# Designing a minibinder for a STAS domain-containing protein

The target is a STAS domain-containing protein from Actinoallomurus.

Target sequence: MVKDLDVDVTDVSGPIAVLTVKGELNLYTSGGFRTAVRGAGGHGHPHLILDVSGVPFCDSSGLSALIMLHRWAGEAGGSFTLAAVPDRMARLLQMSGVDQTIPIQPTVREALERHPHRGDRTSAPQG

Starting binder sequence: SLVELMIRFMKRIAGRRFEHILRRYERELRRRVADLDEDSEEAENVVARVFSEFHEEVMEAAQQ

Predicted complex (target, then binder):
């Protein structure tokens, strides 16, 4: 059976992993989405950038999943950033105020370039 | 906690305009998780469902 939503690790840059999501975030897919992201994250790259350019539809089930993933990543000592958010999803995030909590960048490239841990080989303390 | 986090977002979504909806769902959320281990997967799923129901009700009300 063809899946409605896929999550893949498409880049790794030190402690940062880029996860690419394709499909719709809805009631049917949001549970599997949470599981897939948690399973793909956390193996030496606690900082996650989620490329959602391939996610044309997101509803309240998707929204709650994003909130939970952001909390999960932060509790694990990492972070959770959205990149390339389509216009419809961006309006949902703005209306809910989630855009004020979850970092959002226009592109994966900008998310990587502006990331606090870009270029770090580790999250070593500054002397 | 997860419950407090979701209530915070519910407050942002409701604003002052839909405070009456917020109060009902906040009470319902706390009631539904009272019988659950708040750290459990079951509690997470309940919280997600209540949040989604709340969000859709507010969005519907805002269109009326």
């Amino acid at each position: 059976m063809v899946k409605d939503l896929d999550v893949d690790v498409t880049d790794v840059s030190g402690p940062i992993a880029v996860l690419t999501v394709k499909g719709e975030l809805n009631l049917y897919t949001s549970g599997g989405f949470r599981t897939a992201v948690r399973g793909a994250g956390g193996h030496g790259h606690p900082h996650l950038i989620l490329d959602v350019s391939g996610v044309p539809f997101c509803d309240s089930s998707g929204l709650s999943a994003l909130i939970m993933l952001h909390r999960w990543a932060g509790e694990a000592g990492g972070s959770f950033t959205l990149a390339a958010v389509p216009d419809r999803m961006a309006r949902l995030l703005q209306m809910s105020g989630v855009d004020q909590t979850i970092p959002i960048q226009p592109t994966v490239r900008e998310a990587l370039e502006r990331h606090p841990h870009r270029g770090d080989r580790t999250s070593a303390p500054q002397g | 906690s997860l419950v407090e986090l979701m209530i915070r977002f519910m407050k942002r979504i409701a604003g002052r305009r839909f405070e009456h909806i917020l109060r009902r769902y906040e009470r319902e959320l706390r009631r539904r998780v009272a019988d659950l281990d708040e750290d459990s997967e079951e509690a997470e799923n309940v919280v997600a469902r209540v949040f989604s129901e709340f969000h859709e009700e507010v969005m519907e009300a805002a269109q009326q």

Every structure and every change in binding described here comes from computation rather than measurement.

## The binder's first helix

In the first trial, how does the binder substitution Leu2Ala change predicted binding?

Result: It erodes it sharply. Leu2 rests against the target's Arg71, whereas alanine touches the target's Met68 instead, and the binder's Glu44 loses its own contact with Met68. A methyl group is probably too short to cover the hydrocarbon stem of the arginine.

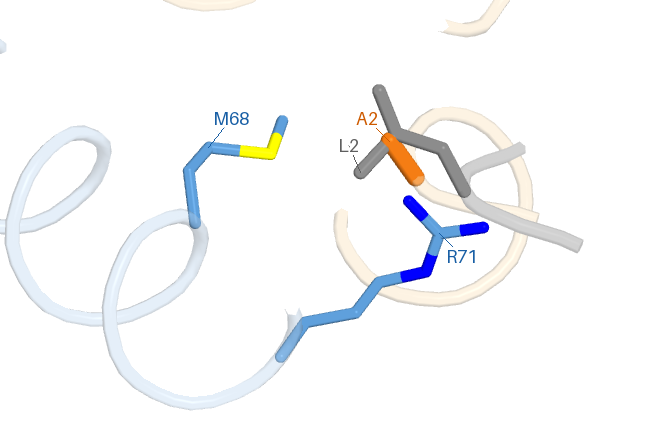
Leu2Ala near the target's Met68 and Arg71, with the old side chain in gray, the new one in orange and target residues in blue. Here and below, any dashes link polar atoms that lie close in one sampled model; the description keeps to bonds found in a majority of the models.

Does predicted binding rise after Leu5Phe, one turn along the helix?

Result: No, it falls. Both side chains lie against the target's Ile67 and Arg71, and the binder's His55 even gains a hydrogen bond to the target's Ser60 and a contact with its Leu63. These contacts do not explain the loss, and Leu5 stays.

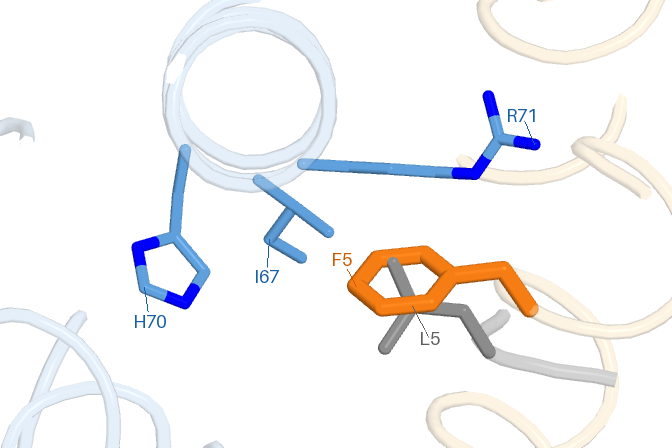
Leu5Phe with the target's Ile67, His70 and Arg71.

How does predicted binding shift, if at all, with Leu2Met and Phe9Leu together?

Result: It shifts far downward. In the starting design, Leu2 covers the target's Arg71 and Phe9 meets its Ile67, Gly97, Val98 and Thr101. The variant cannot be placed reliably on the target, so its contacts are unknown, and this trial cannot assign the loss to either substitution.

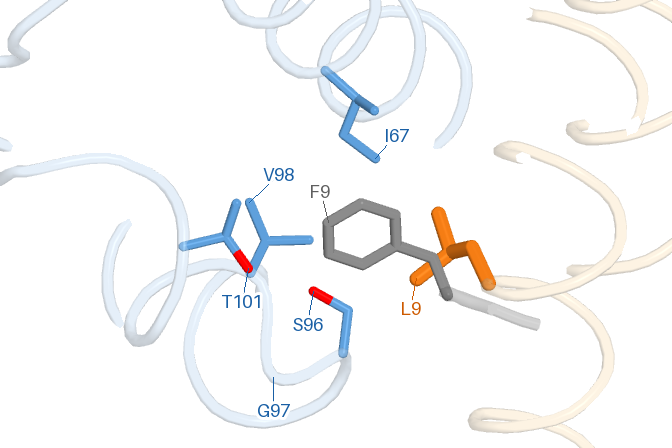
Phe9Leu with the target's Ile67, Ser96, Gly97, Val98 and Thr101.

What does Leu2Glu do to predicted binding?

Result: It weakens it greatly. Glutamate replaces leucine's nonpolar contact with a salt bridge to the target's Arg71. Exposed charge pairs compete with water and often yield little, so, as with alanine, the loss of leucine's hydrophobic bulk may be what matters.

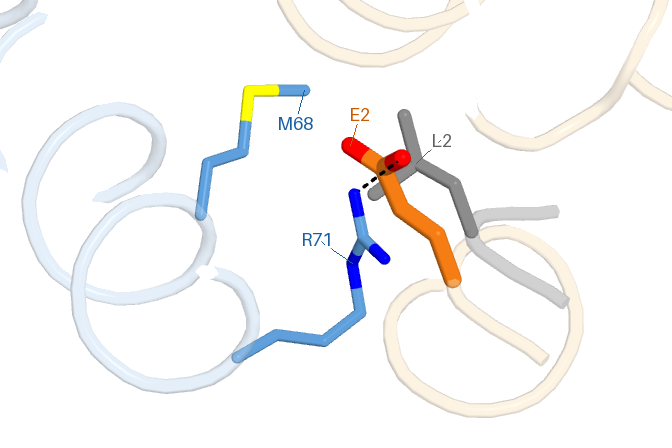
Leu2Glu with the target's Met68 and Arg71.

Is binding expected to rise after Phe9Arg?

Result: No, it falls steeply. Arginine still reaches the target's Val98 and hydrogen-bonds to its Thr101, but gives up Ile67 and Gly97. The binder's His55 gains a hydrogen bond to the target's Ser60, while its Glu56 comes close to the target's like-charged Asp59. A charge probably sits poorly in the largely nonpolar patch that Phe9 occupies. The starting design remains the best design so far.

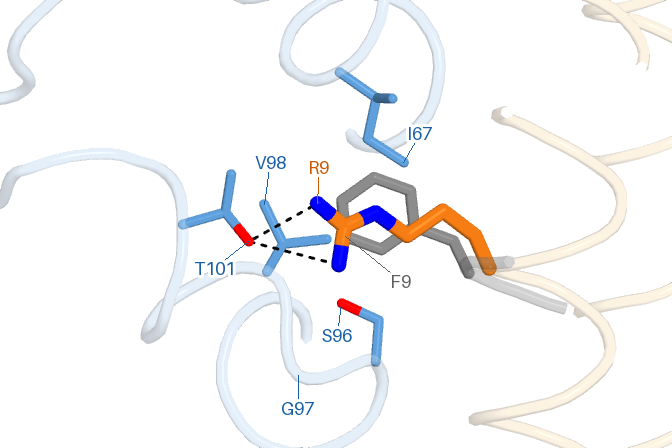
Phe9Arg with the target's Ile67, Ser96, Gly97, Val98 and Thr101.

## The third helix and the loop before it

Which way, if any, does predicted binding move with Asn45Gln?

Result: It hardly moves. Asn45 hydrogen-bonds to the target's Arg34, which the longer glutamine only grazes. That bond seems to contribute little, and the substitution is not kept.

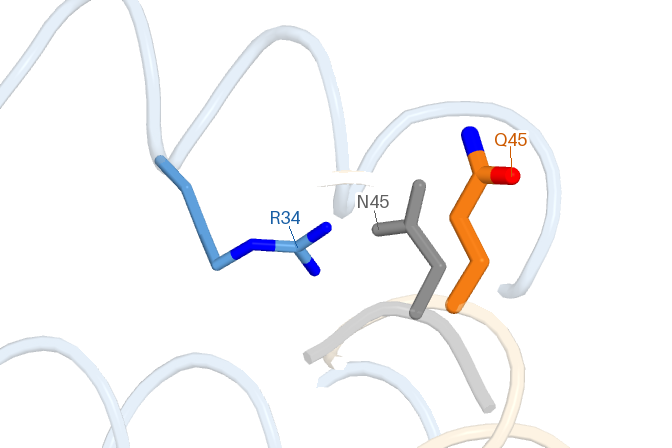
Asn45Gln with the target's Arg34.

How does Glu44Phe change predicted binding?

Result: It erodes it severely. Glu44 forms salt bridges with the target's Arg34 and Arg38 and leans on its Met68. With phenylalanine, no dependable model of the complex emerges. The likely cause is that the neighboring arginines lose their acidic partner.

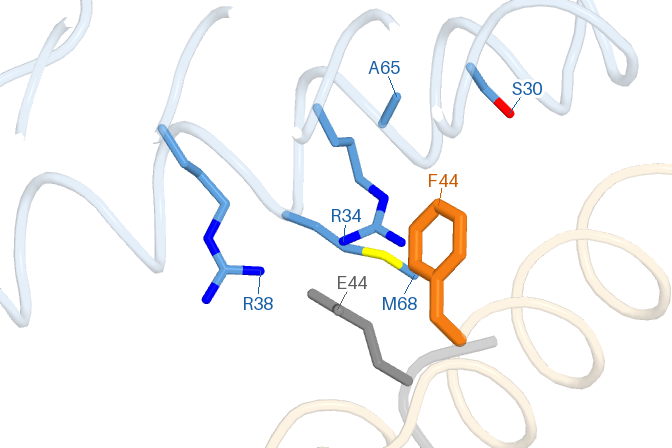
Glu44Phe with the target's Ser30, Arg34, Arg38, Ala65 and Met68.

Does predicted binding rise after Asp39His, in the loop?

Result: Yes, it rises. Asp39 has no lasting contact with the target, and histidine only brushes the target's Arg71 and Glu75. Such light contact explains little, although removing a negative charge near Glu75 may help. His39 is carried forward in the new best design so far.

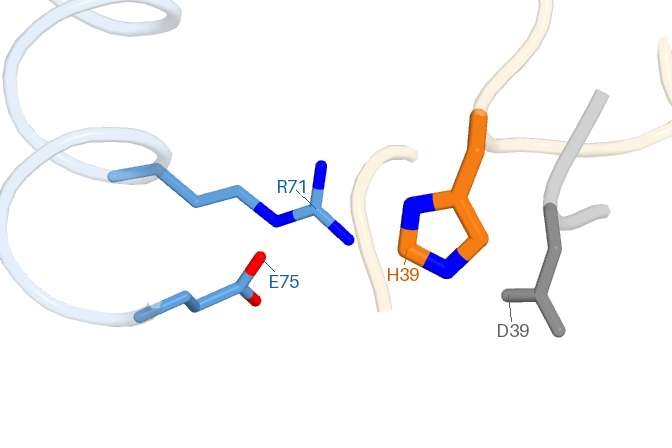
Asp39His with the target's Arg71 and Glu75.

How does predicted binding shift, if at all, with Phe51Arg?

Result: It shifts a long way down. Phe51 lies across the target's Ser60, Leu63 and Ser64, while the arginine variant has no trustworthy placement. The ring probably fits over the small serines to reach the leucine, a sheltered spot where a charge would be costly.

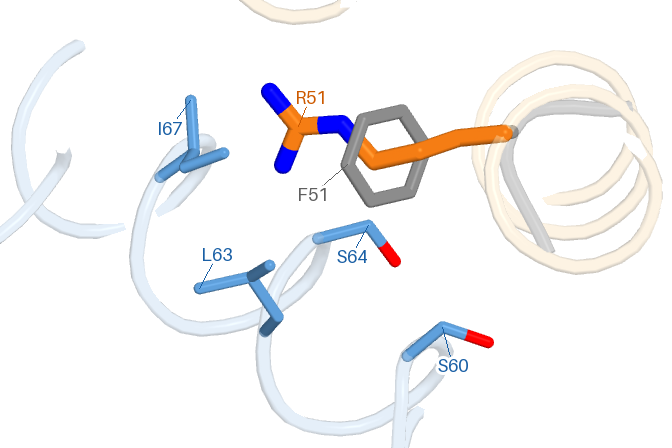
Phe51Arg, with the variant laid onto the earlier design's pose, beside the target's Ser60, Leu63, Ser64 and Ile67.

What does Glu44Arg do to predicted binding?

Result: It weakens it drastically. Glutamate pairs with the target's Arg34 and Arg38 and touches its Met68, and without it the binder's position is again uncertain. Like phenylalanine, arginine removes the acid, and it presumably adds repulsion as well.

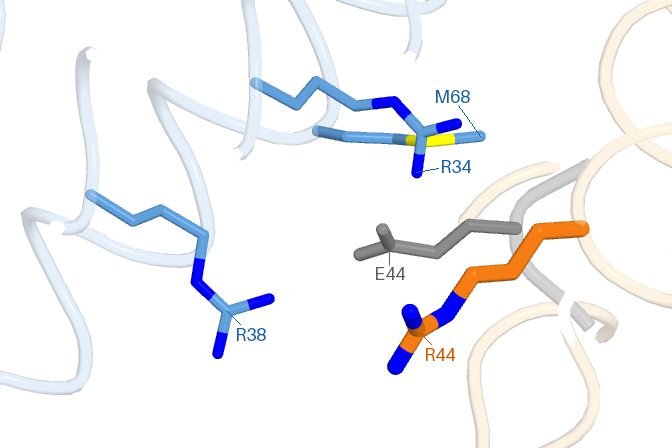
Glu44Arg with the target's Arg34, Arg38 and Met68.

Is binding expected to rise after Asp35Gly and Ser52Asn together?

Result: No, it stays about flat. Neither residue at loop position 35 holds a contact with the target. Ser52 hydrogen-bonds to the target's Ser60 and Ser61, including the backbone of Ser61, while asparagine keeps only Ser60. The bonds to Ser61 may be dispensable, though the two substitutions could offset each other. Neither is kept.

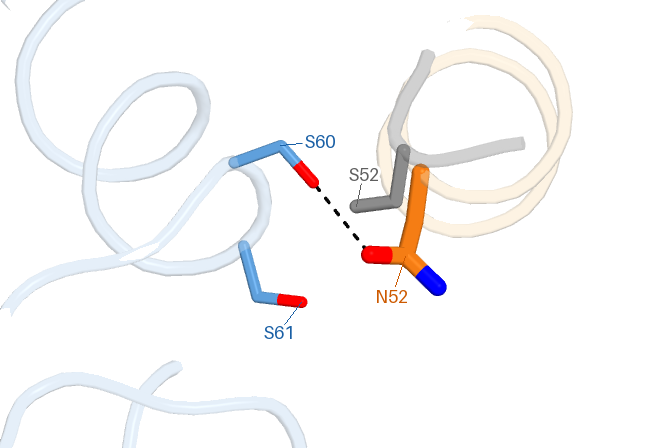
Ser52Asn with the target's Ser60 and Ser61.

## Around the target's Ser60 to Met68

Which way, if any, does predicted binding move with Met6Phe, in the first helix?

Result: It moves upward. Met6 touches the target's Ser64 and Ile67, and phenylalanine extends that contact to Met68. Elsewhere, the binder's His39 gains a hydrogen bond to the target's Glu75, and its Ser52 loses the one to the backbone of the target's Ser61. The broad, rigid ring probably covers this nonpolar surface more fully. Phe6 joins His39 in the best design so far.

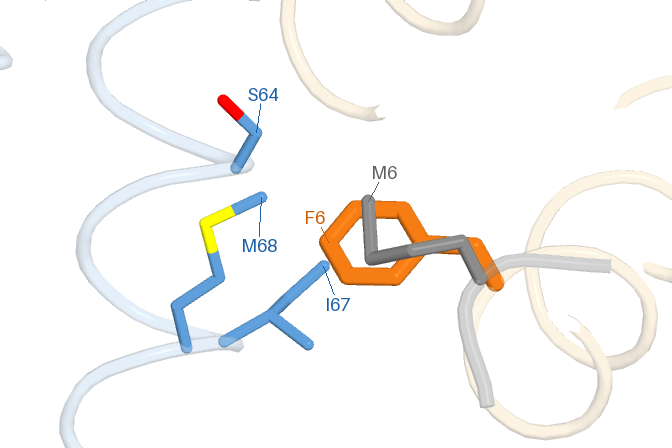
Met6Phe with the target's Ser64, Ile67 and Met68.

How does Glu44Asp change predicted binding?

Result: It erodes it. Aspartate still touches the target's Met68 but loses the salt bridges to its Arg34 and Arg38, and the binder's His39 no longer bonds to the target's Glu75. The charge is the same on a chain one carbon shorter, which suggests that reach matters too. Glu44 stays.

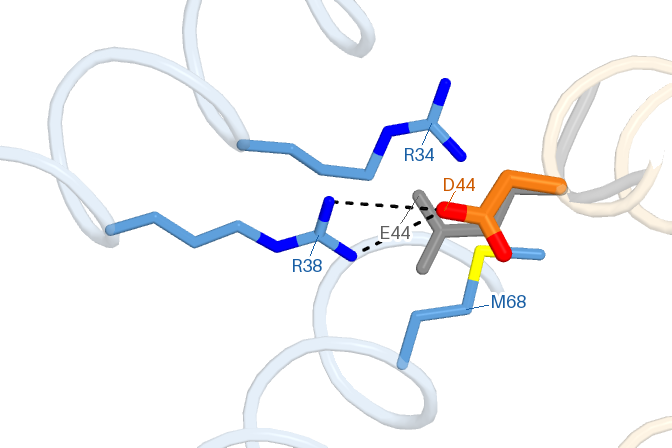
Glu44Asp with the target's Arg34, Arg38 and Met68.

Does predicted binding rise after Ala48Glu and His55Trp, both in the third helix?

Result: Yes, it rises. Ala48 only skims the target's Ser64 and Met68, whereas glutamate hydrogen-bonds to its Ser30 and Ser61 and forms a salt bridge with its Arg34. The binder's Glu44 also settles against that arginine. His55 rests on the target's Ser60, and tryptophan spreads from there to Leu63, Leu92, Met95 and Ser96.

An acid in a polar, positive site and a large ring on a hydrophobic patch both make chemical sense, but their shares of the gain cannot be separated. Both enter the best design so far.

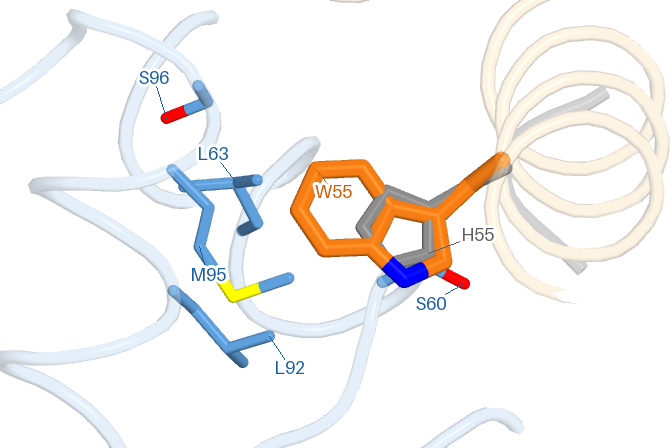
His55Trp with the target's Ser60, Leu63, Leu92, Met95 and Ser96.

## Back along the first helix

How does predicted binding shift, if at all, with Phe6Glu and Arg12Gln together?

Result: It shifts steeply downward. Glutamate at position 6 hydrogen-bonds to the target's Ser64 and still touches its Ile67, but loses Met68. Arg12 hydrogen-bonds to the target's Thr101 and the backbone of its Gly97, while glutamine merely rests on Ser96. The binder's Glu48 and Phe51 pick up contacts, and its Trp55 loses the target's Ser96. A charge on a nonpolar surface and the loss of arginine's bonds could each be responsible. Neither substitution is kept.

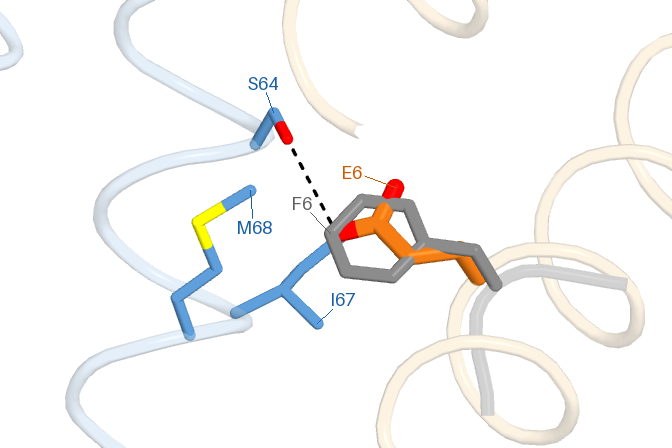
Phe6Glu with the target's Ser64, Ile67 and Met68.

What does Lys11Arg do to predicted binding?

Result: It leaves it essentially as is. Neither side chain makes a stable contact with the target, so exchanging one positive residue for another probably changes little at the interface. Lys11 stays.

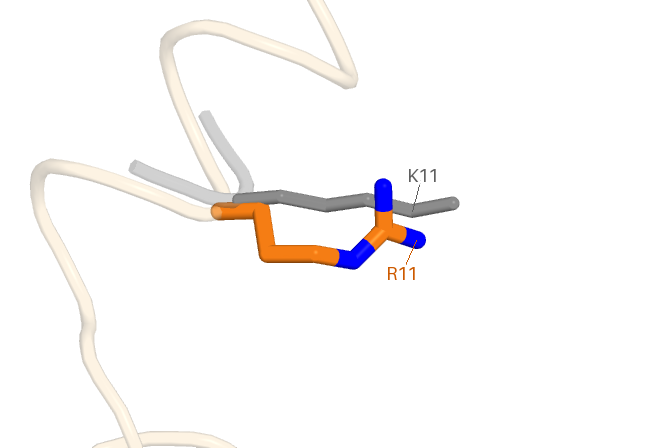
Lys11Arg, with no target residue close enough to be drawn.

Is binding expected to rise after Phe9Leu on its own?

Result: No, it stays roughly level, and Phe9 is retained. Phenylalanine here meets the target's Ile67, Val98 and Thr101, while leucine meets Ile67 and Ser96. The binder's Phe51 also loses the target's Ser64. Since leucine is tolerated and arginine is not, nonpolar character seems to matter more than the ring. This casts suspicion on Leu2Met in the earlier pairing, although the binder has changed since then.

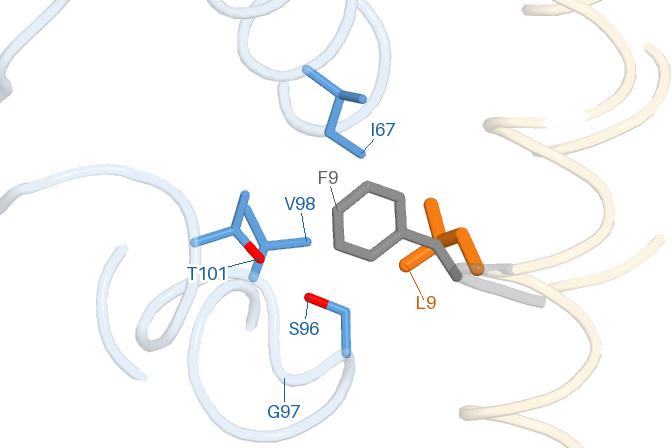
Phe9Leu with the target's Ile67, Ser96, Gly97, Val98 and Thr101.

## What this target wants from a binder

The best design overall carries Met6Phe, Asp39His, Ala48Glu and His55Trp. It is predicted to bind far better than the starting design, and its interface is modelled with confidence.

Final binder sequence: SLVELFIRFMKRIAGRRFEHILRRYERELRRRVADLDEHSEEAENVVERVFSEFWEEVMEAAQQ

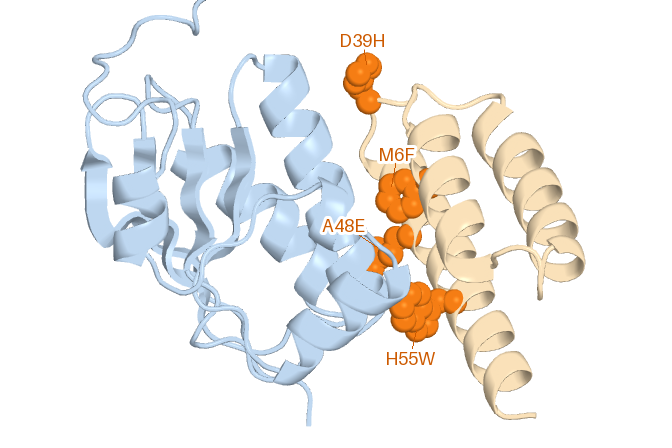
The whole final complex, with the target in pale blue, the binder in pale orange and the side chains that differ from the start as orange spheres.

The predictions favor a hydrophobic face on the first helix, laid over the target's Ile67, Met68 and the stem of Arg71. That means leucine at binder positions 2 and 5, phenylalanine at 6, and phenylalanine or leucine at 9. On the third helix, they favor Phe51 over the target's Leu63 and Ser64, with Trp55 extending toward its Leu92 and Met95.

Beside this face, the target's Arg34 and Arg38 call for an acid with enough reach, supplied by the binder's Glu44. Glu48 adds a partner for Arg34, though its benefit is seen only together with Trp55. Histidine is preferred to aspartate at loop position 39. The binder's Arg12 bonds to the target's Gly97 and Thr101, but is never tested alone.

The predictions argue against charges at binder positions 2, 9 and 51, and probably 6. They also disfavor shrinking Leu2, enlarging Leu5 to phenylalanine, and shortening Glu44 or removing its negative charge. A new salt bridge or hydrogen bond does not appear to make up for lost hydrophobic contact on this target.